The target is a Eubacteriales protein annotated as containing the DNA binding domain of a methylated-DNA-[protein]-cysteine S-methyltransferase. Its binding site combines a helical face with neighboring loops, and the binder is a 70-residue minibinder.

Target sequence: MEKEYSQLTIDILSAIRRVPSGKVASYGAVAAAAGHPRGARMVVRVLHSLSKKEGLPWYRIVNVKGEIVLSGSGEMEQILLLKKEGVRFVSENRVEKSYFYDFK

Starting binder sequence: MSDWDELMLEFASLAEEFTAEDFRLFREFLKRQGVDAKKVLKMSDKEFERYAEKEFPRFKKELKRFKARQ

This is the structural model for those sequences.
């Protein structure tokens, strides 16, 4: 990590990268795993600003219900990428609960 | 991704009781009030939380009324 990211950003990047292929995590769970349990808003900001630059598996992050919150083309892309990793959906935009990654 | 998309994700990170569809309606609720998404995105975490604490109950009332008509 040669960039001048804050420790909060570094911790969030590390937590996002811990979510393995074929699993999902909520914004709050990522924040908690980063050591900042009230930092879910910052998780959204990191995903928005750094996903492309840092090559993050942004599409593995969903809400606590397993739902994809994005709309339009972003929603379609996230669904496609998750399905390519073998993640199954219980409805149009909600992932089966069994796919949630346990950071423990 | 638009400012409105980012804003809805930031609200979704705070509110576990709302569905993704609820947030699509919340976007329209705020737009009808003339809310400037960029201005809300610039709020500190404390300001944003207080804003959400005010707006979520108002939206819940509107959502409940909308659903009751069906």

The target's helical face presents Ala40, Arg41, Val44, Arg45 and His48, while the loops contribute Val64, Lys65, Glu67, Val69, Leu70 and Ser71. All structures and outcomes here are model-based predictions, and none has been tested experimentally. Mutations are always in the binder, and each variant is made from and compared with the working design, the best one so far.

With E6R+M8Q+E10Q+E17M, the binder is predicted to underperform the starting design. In its first helix, Glu6 originally hydrogen-bonds to target His48, and Glu10 forms salt bridges with target Arg41 and Arg45. Removing both acids and adding an arginine may cause repulsion, but the variant has no reliable pose to confirm this.

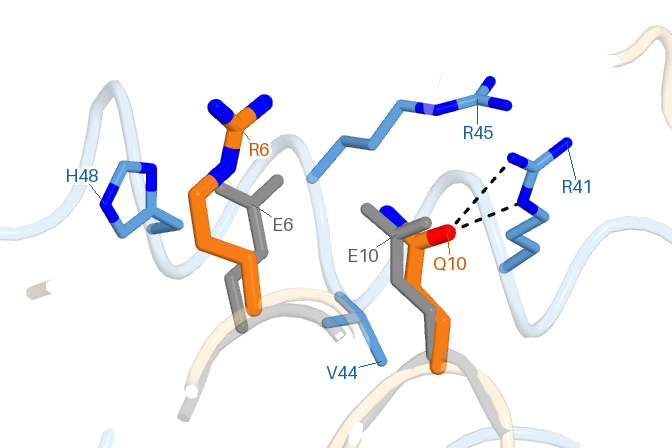
E10Q and E6R near target Arg41, Val44, Arg45 and His48, with old side chains in gray, new ones in orange and target residues in blue. In every panel, a dashed line is a polar contact in that particular model; only those that persist from model to model count as bonds in the text.

Modeling suggests that, upon F48L, the binder retains its affinity. Leucine rests against target Arg41 as phenylalanine does, so this position in the fourth helix apparently does not require a ring. The mutation is not kept.

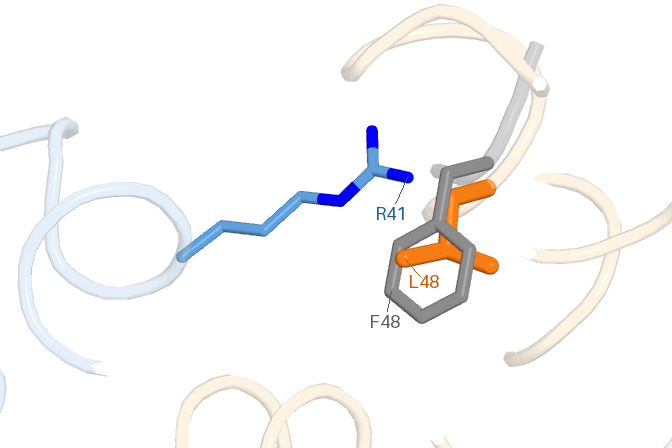
F48L beside target Arg41.

Evaluating E16S suggests essentially unchanged binding. This loop position trades packing on target Val64 for a backbone hydrogen bond to target Lys65, while binder Arg24 loses its bond to the backbone of target Leu70. The changes may offset one another, and Glu16 stays.

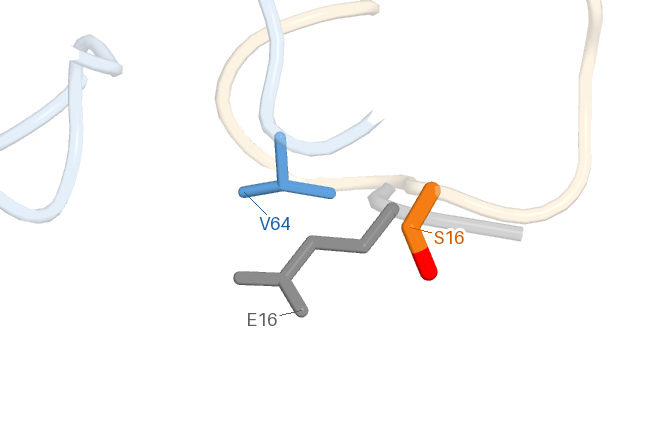
E16S beside target Val64.

With M8K+F48H, the binder is predicted to fall far below the working design. Met8 only grazes target Val69, whereas Phe48 lies against target Arg41. No dependable pose emerges. Two hydrophobic side chains become polar, which could disturb either the interface or the binder's own fold.

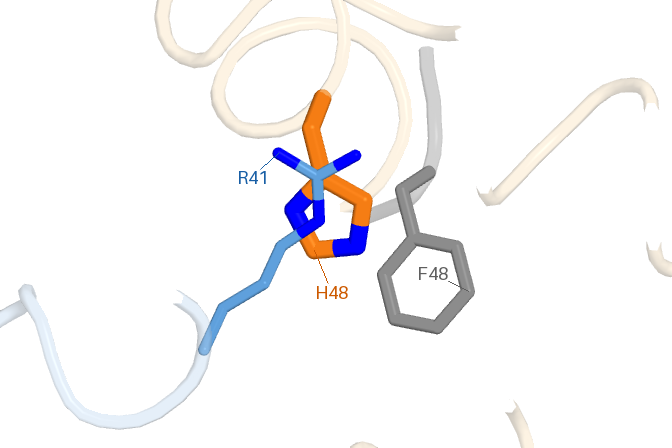
F48H beside target Arg41.

Upon E6D+E17Y, modeling suggests that the binder loses affinity. Aspartate keeps the charge of Glu6 but may be too short to reach target His48; Glu17, in a loop, has little contact with target Lys65. The variant cannot be placed confidently, so the cause remains open.

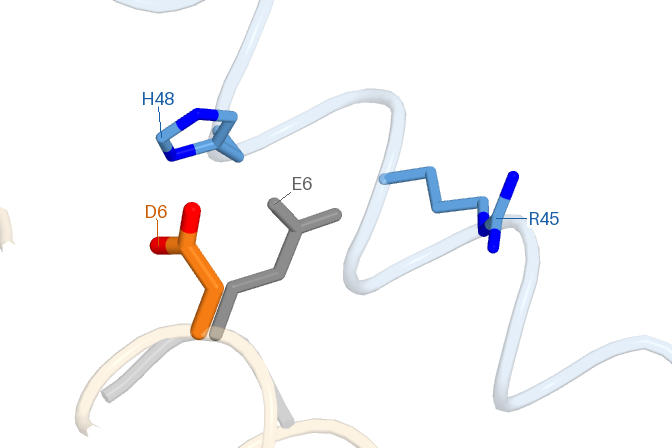
E6D near target Arg45 and His48.

Evaluating D5Q+E6K+E17W+F18Q suggests poorer binding, with an uncertain pose. Of the residues replaced, only Glu6 has substantial contact, with target His48. Lysine there would bring positive charge near target Arg45, although the other three mutations could also contribute.

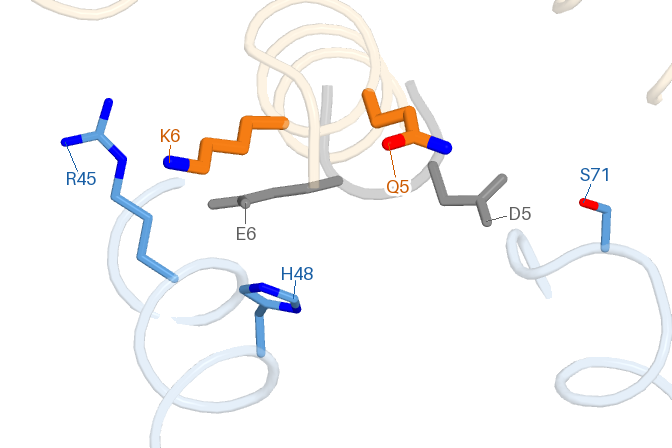
E6K and D5Q near target Arg45, His48 and Ser71.

With A12R, the binder is predicted to underperform the working design. Ala12, in the first helix, sits against target Val69. The variant has no trustworthy pose, and since this is a single mutation, we can infer that a long, charged side chain fits poorly against this hydrophobic spot.

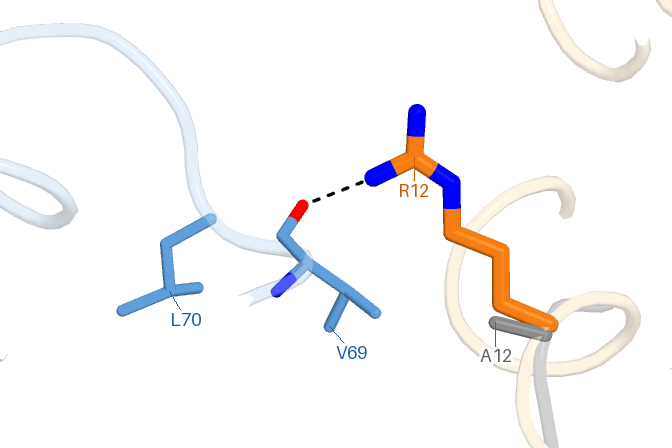
A12R near target Val69 and Leu70.

Modeling suggests that E6Y+A20L+S44T+D45H costs affinity. The mutations affect the Glu6 bond to target His48, the close approach of Ala20 in the second helix to target Glu67, and the Asp45 salt bridge with target Arg41, which Ser44 only brushes. Leucine might crowd the target loop, but without a reliable pose no single mutation can be blamed.

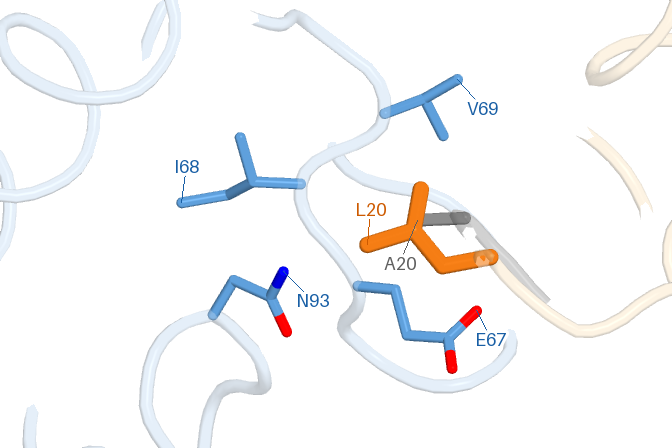
A20L near target Glu67, Ile68, Val69 and Asn93.

Evaluating E10Q+L41A suggests better binding. Gln10 gives up the glutamate's salt bridges but hydrogen-bonds to target Arg41 and still packs on it and on target Val44. Ala41, in the binder's third helix, keeps the backbone hydrogen bonds to target Arg41 and Arg45, which need no large side chain.

New contacts appear elsewhere: binder Met1 with target Leu47, Glu16 with target Lys65, and Phe23 with target Val69. The binder may be settling more favorably, though the two mutations cannot be separated. Both enter the working design.

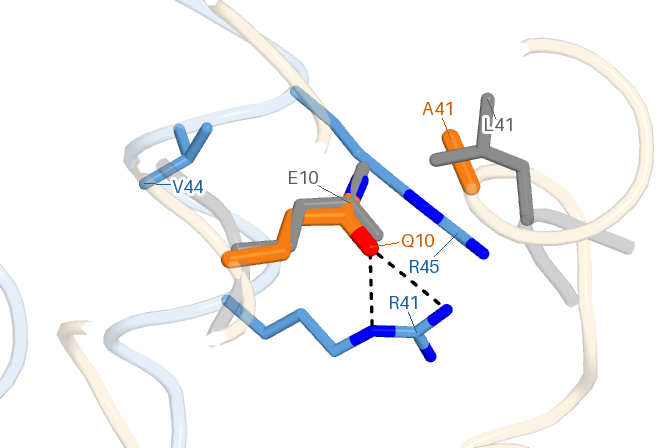
E10Q and L41A near target Arg41, Val44 and Arg45.

With Q10T+S13D, the binder is predicted to perform far worse, and its placement is uncertain. Threonine may lack the reach that lets Gln10 bond to target Arg41. Aspartate, replacing Ser13 in the same helix, may bury a charge against target Ala40.

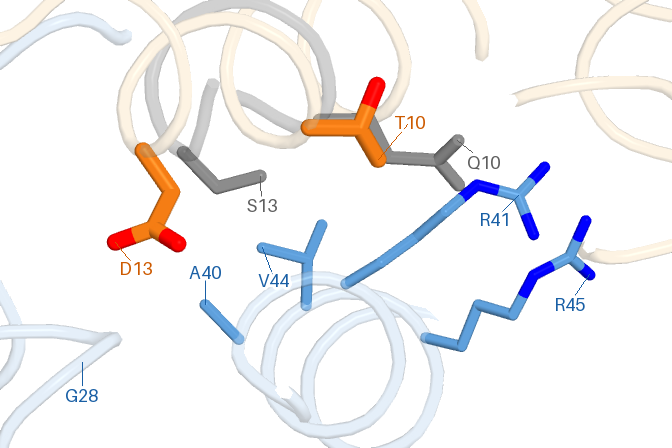
Q10T and S13D near target Gly28, Ala40, Arg41, Val44 and Arg45.

Upon S44R+F48E, modeling suggests a large loss of affinity, with no convincing pose. Both positions lie near target Arg41, which Ser44 touches lightly and Phe48 packs against. Glutamate might seem a natural partner for arginine, but it removes hydrophobic surface, while the binder's new arginine adds a like charge nearby.

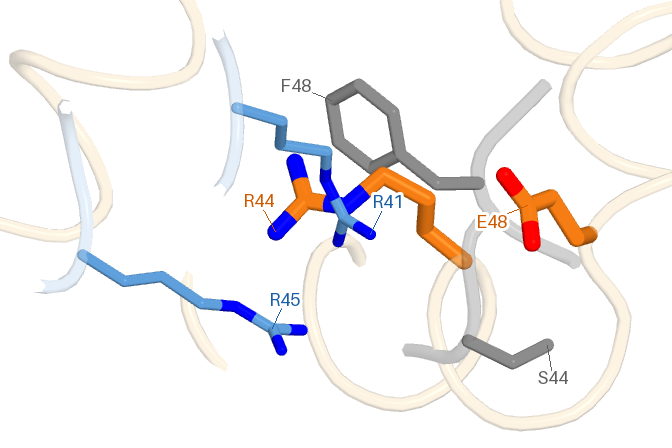
F48E and S44R near target Arg41 and Arg45, with the variant laid onto the earlier design's pose.

Evaluating E6F suggests much better binding. Where glutamate contacts and hydrogen-bonds to target His48, phenylalanine packs across target Val44, Arg45 and His48. A nonpolar ring plausibly covers this patch better, since even arginine offers a flat group and a hydrocarbon stem to lie against. The earlier tyrosine came with three other mutations, so it was no clean test of a ring.

Binder Asp5, Thr19 and Asp45 also gain contacts with target Ser71, Lys65 and Arg45, respectively, while Met1 and Leu9 lose some of theirs. E6F joins the working design.

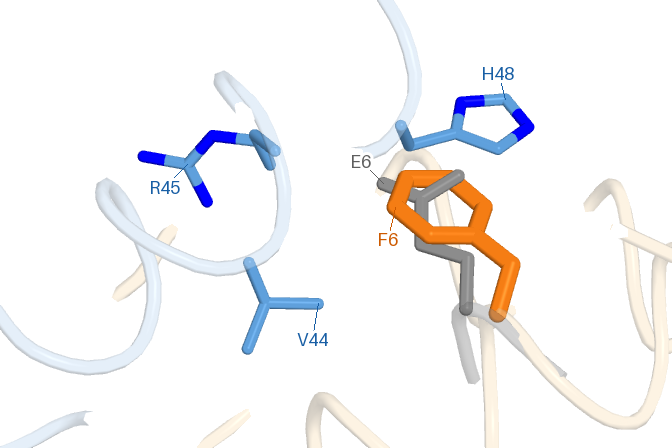
E6F near target Val44, Arg45 and His48.

With D5N+F6L+R27L+F48W, the binder is predicted to fall far behind the working design. Binder Asp5 and Arg27 both hydrogen-bond to target Ser71, and leucine at 27 cannot do so through its side chain. Leu6 may cover less than the ring, and Trp48 adds bulk beside target Arg41. The pose is unreliable, leaving these explanations unresolved.

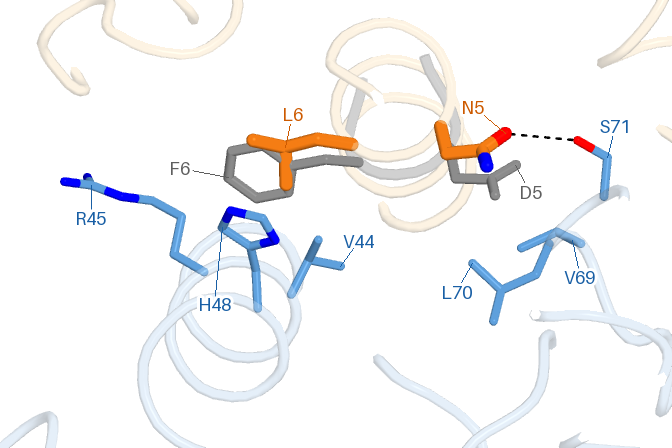
D5N and F6L near target Val44, Arg45, His48, Val69, Leu70 and Ser71.

Modeling suggests that, upon M8I+S13A+E28K+D45N, the binder gains affinity. Ala13 packs on target Ala40 and Arg41, where serine met only Ala40, and Asn45 replaces salt bridges to both target arginines with a hydrogen bond to Arg41. Ile8 still only skims target Val69, and position 28 makes no lasting contact before or after.

Binder Leu9 regains target Tyr27, Met1 regains target Leu47, and Gln10 bonds to target Arg45, although Gln10 leaves target Val44 and binder Asp5 and Ala41 each lose a hydrogen bond. A snugger fit at position 13 is plausible but not isolated. All four mutations are carried forward.

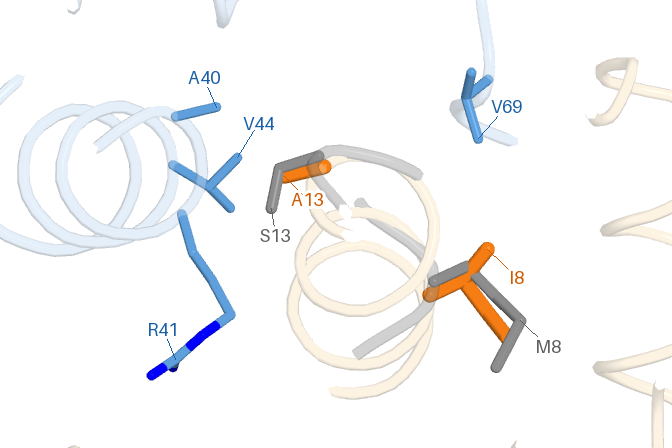
S13A and M8I near target Ala40, Arg41, Val44 and Val69.

Evaluating L9A+N45D suggests poorer binding. Leu9 reaches from the first helix to target Tyr27, Val44, Val69 and Leu70, whereas alanine touches only Val44. Asp45 restores a salt bridge with target Arg41, while Gln10 loses its bond to target Arg45. Because earlier working designs carried Asp45, the lost hydrophobic packing is the likelier cause.

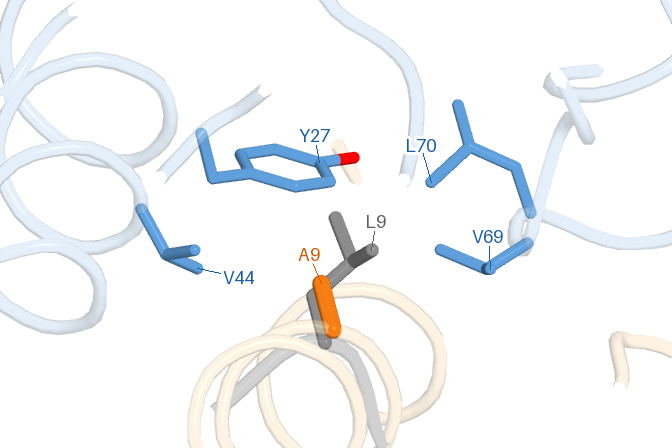
L9A near target Tyr27, Val44, Val69 and Leu70.

With Q10E+E16I+E17K+N45Y, the binder is predicted to do far worse than the working design. Gln10 and Asn45 both hydrogen-bond to target Arg41, while Glu16 and Glu17 lie by target Val64 and Lys65. Glutamate at 10 was compatible with the starting pose, so bulky Tyr45 or the loop mutations may matter more, but no reliable pose is available to decide.

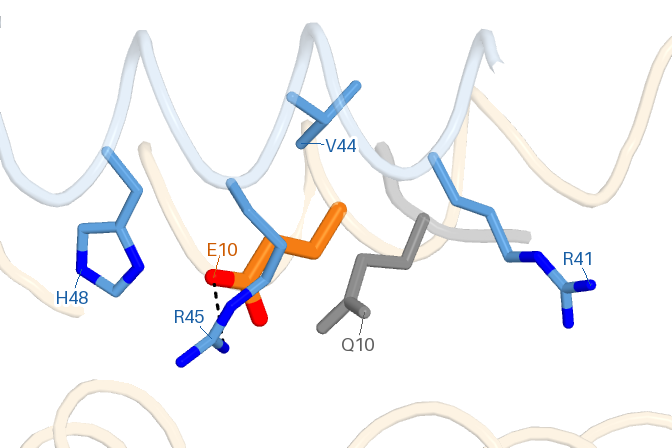
Q10E near target Arg41, Val44, Arg45 and His48.

The best design overall therefore carries E6F+M8I+E10Q+S13A+E28K+L41A+D45N. It is predicted to bind far better than the starting design, with a confidently modeled interface.

Final binder sequence: MSDWDFLILQFAALAEEFTAEDFRLFRKFLKRQGVDAKKVAKMSNKEFERYAEKEFPRFKKELKRFKARQ

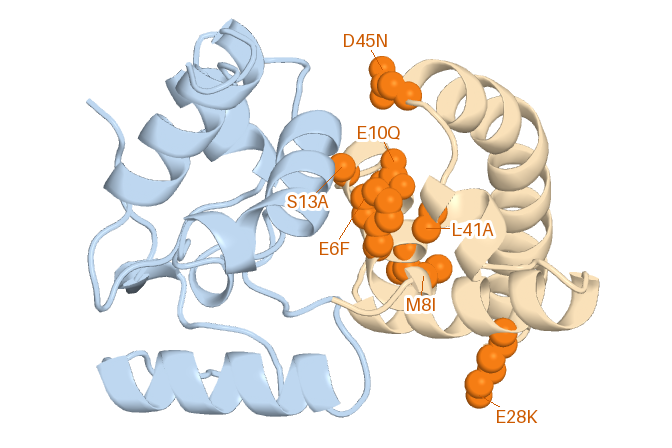
The whole final complex, with the target in pale blue, the binder in pale orange and side chains that differ from the start as orange spheres.

For this target, the predictions favor a binder helix with well-fitted nonpolar side chains. The clearest preference is phenylalanine at binder position 6, covering target Val44, Arg45 and His48. Leucine at 9 spans target Tyr27, Val44, Val69 and Leu70, and small residues at 12 and 13 appear to suit the close approach to target Val69 and Ala40.

Around target Arg41 and Arg45, salt bridges at binder positions 10 and 45 seem dispensable: neutral amides serve there, although each arrived with other mutations. Position 48 accepts phenylalanine or leucine. Along the target loops, the modeled interface uses binder Asp5 and Arg27 at Ser71, Ala20 at Glu67 and Arg24 at Glu75.

The predictions argue against arginine at binder position 12. Less certainly, because the evidence comes from combined mutations, they also discourage shrinking Leu9, placing a charge at 13, replacing Phe6 with a smaller or charged residue, and making position 48 polar.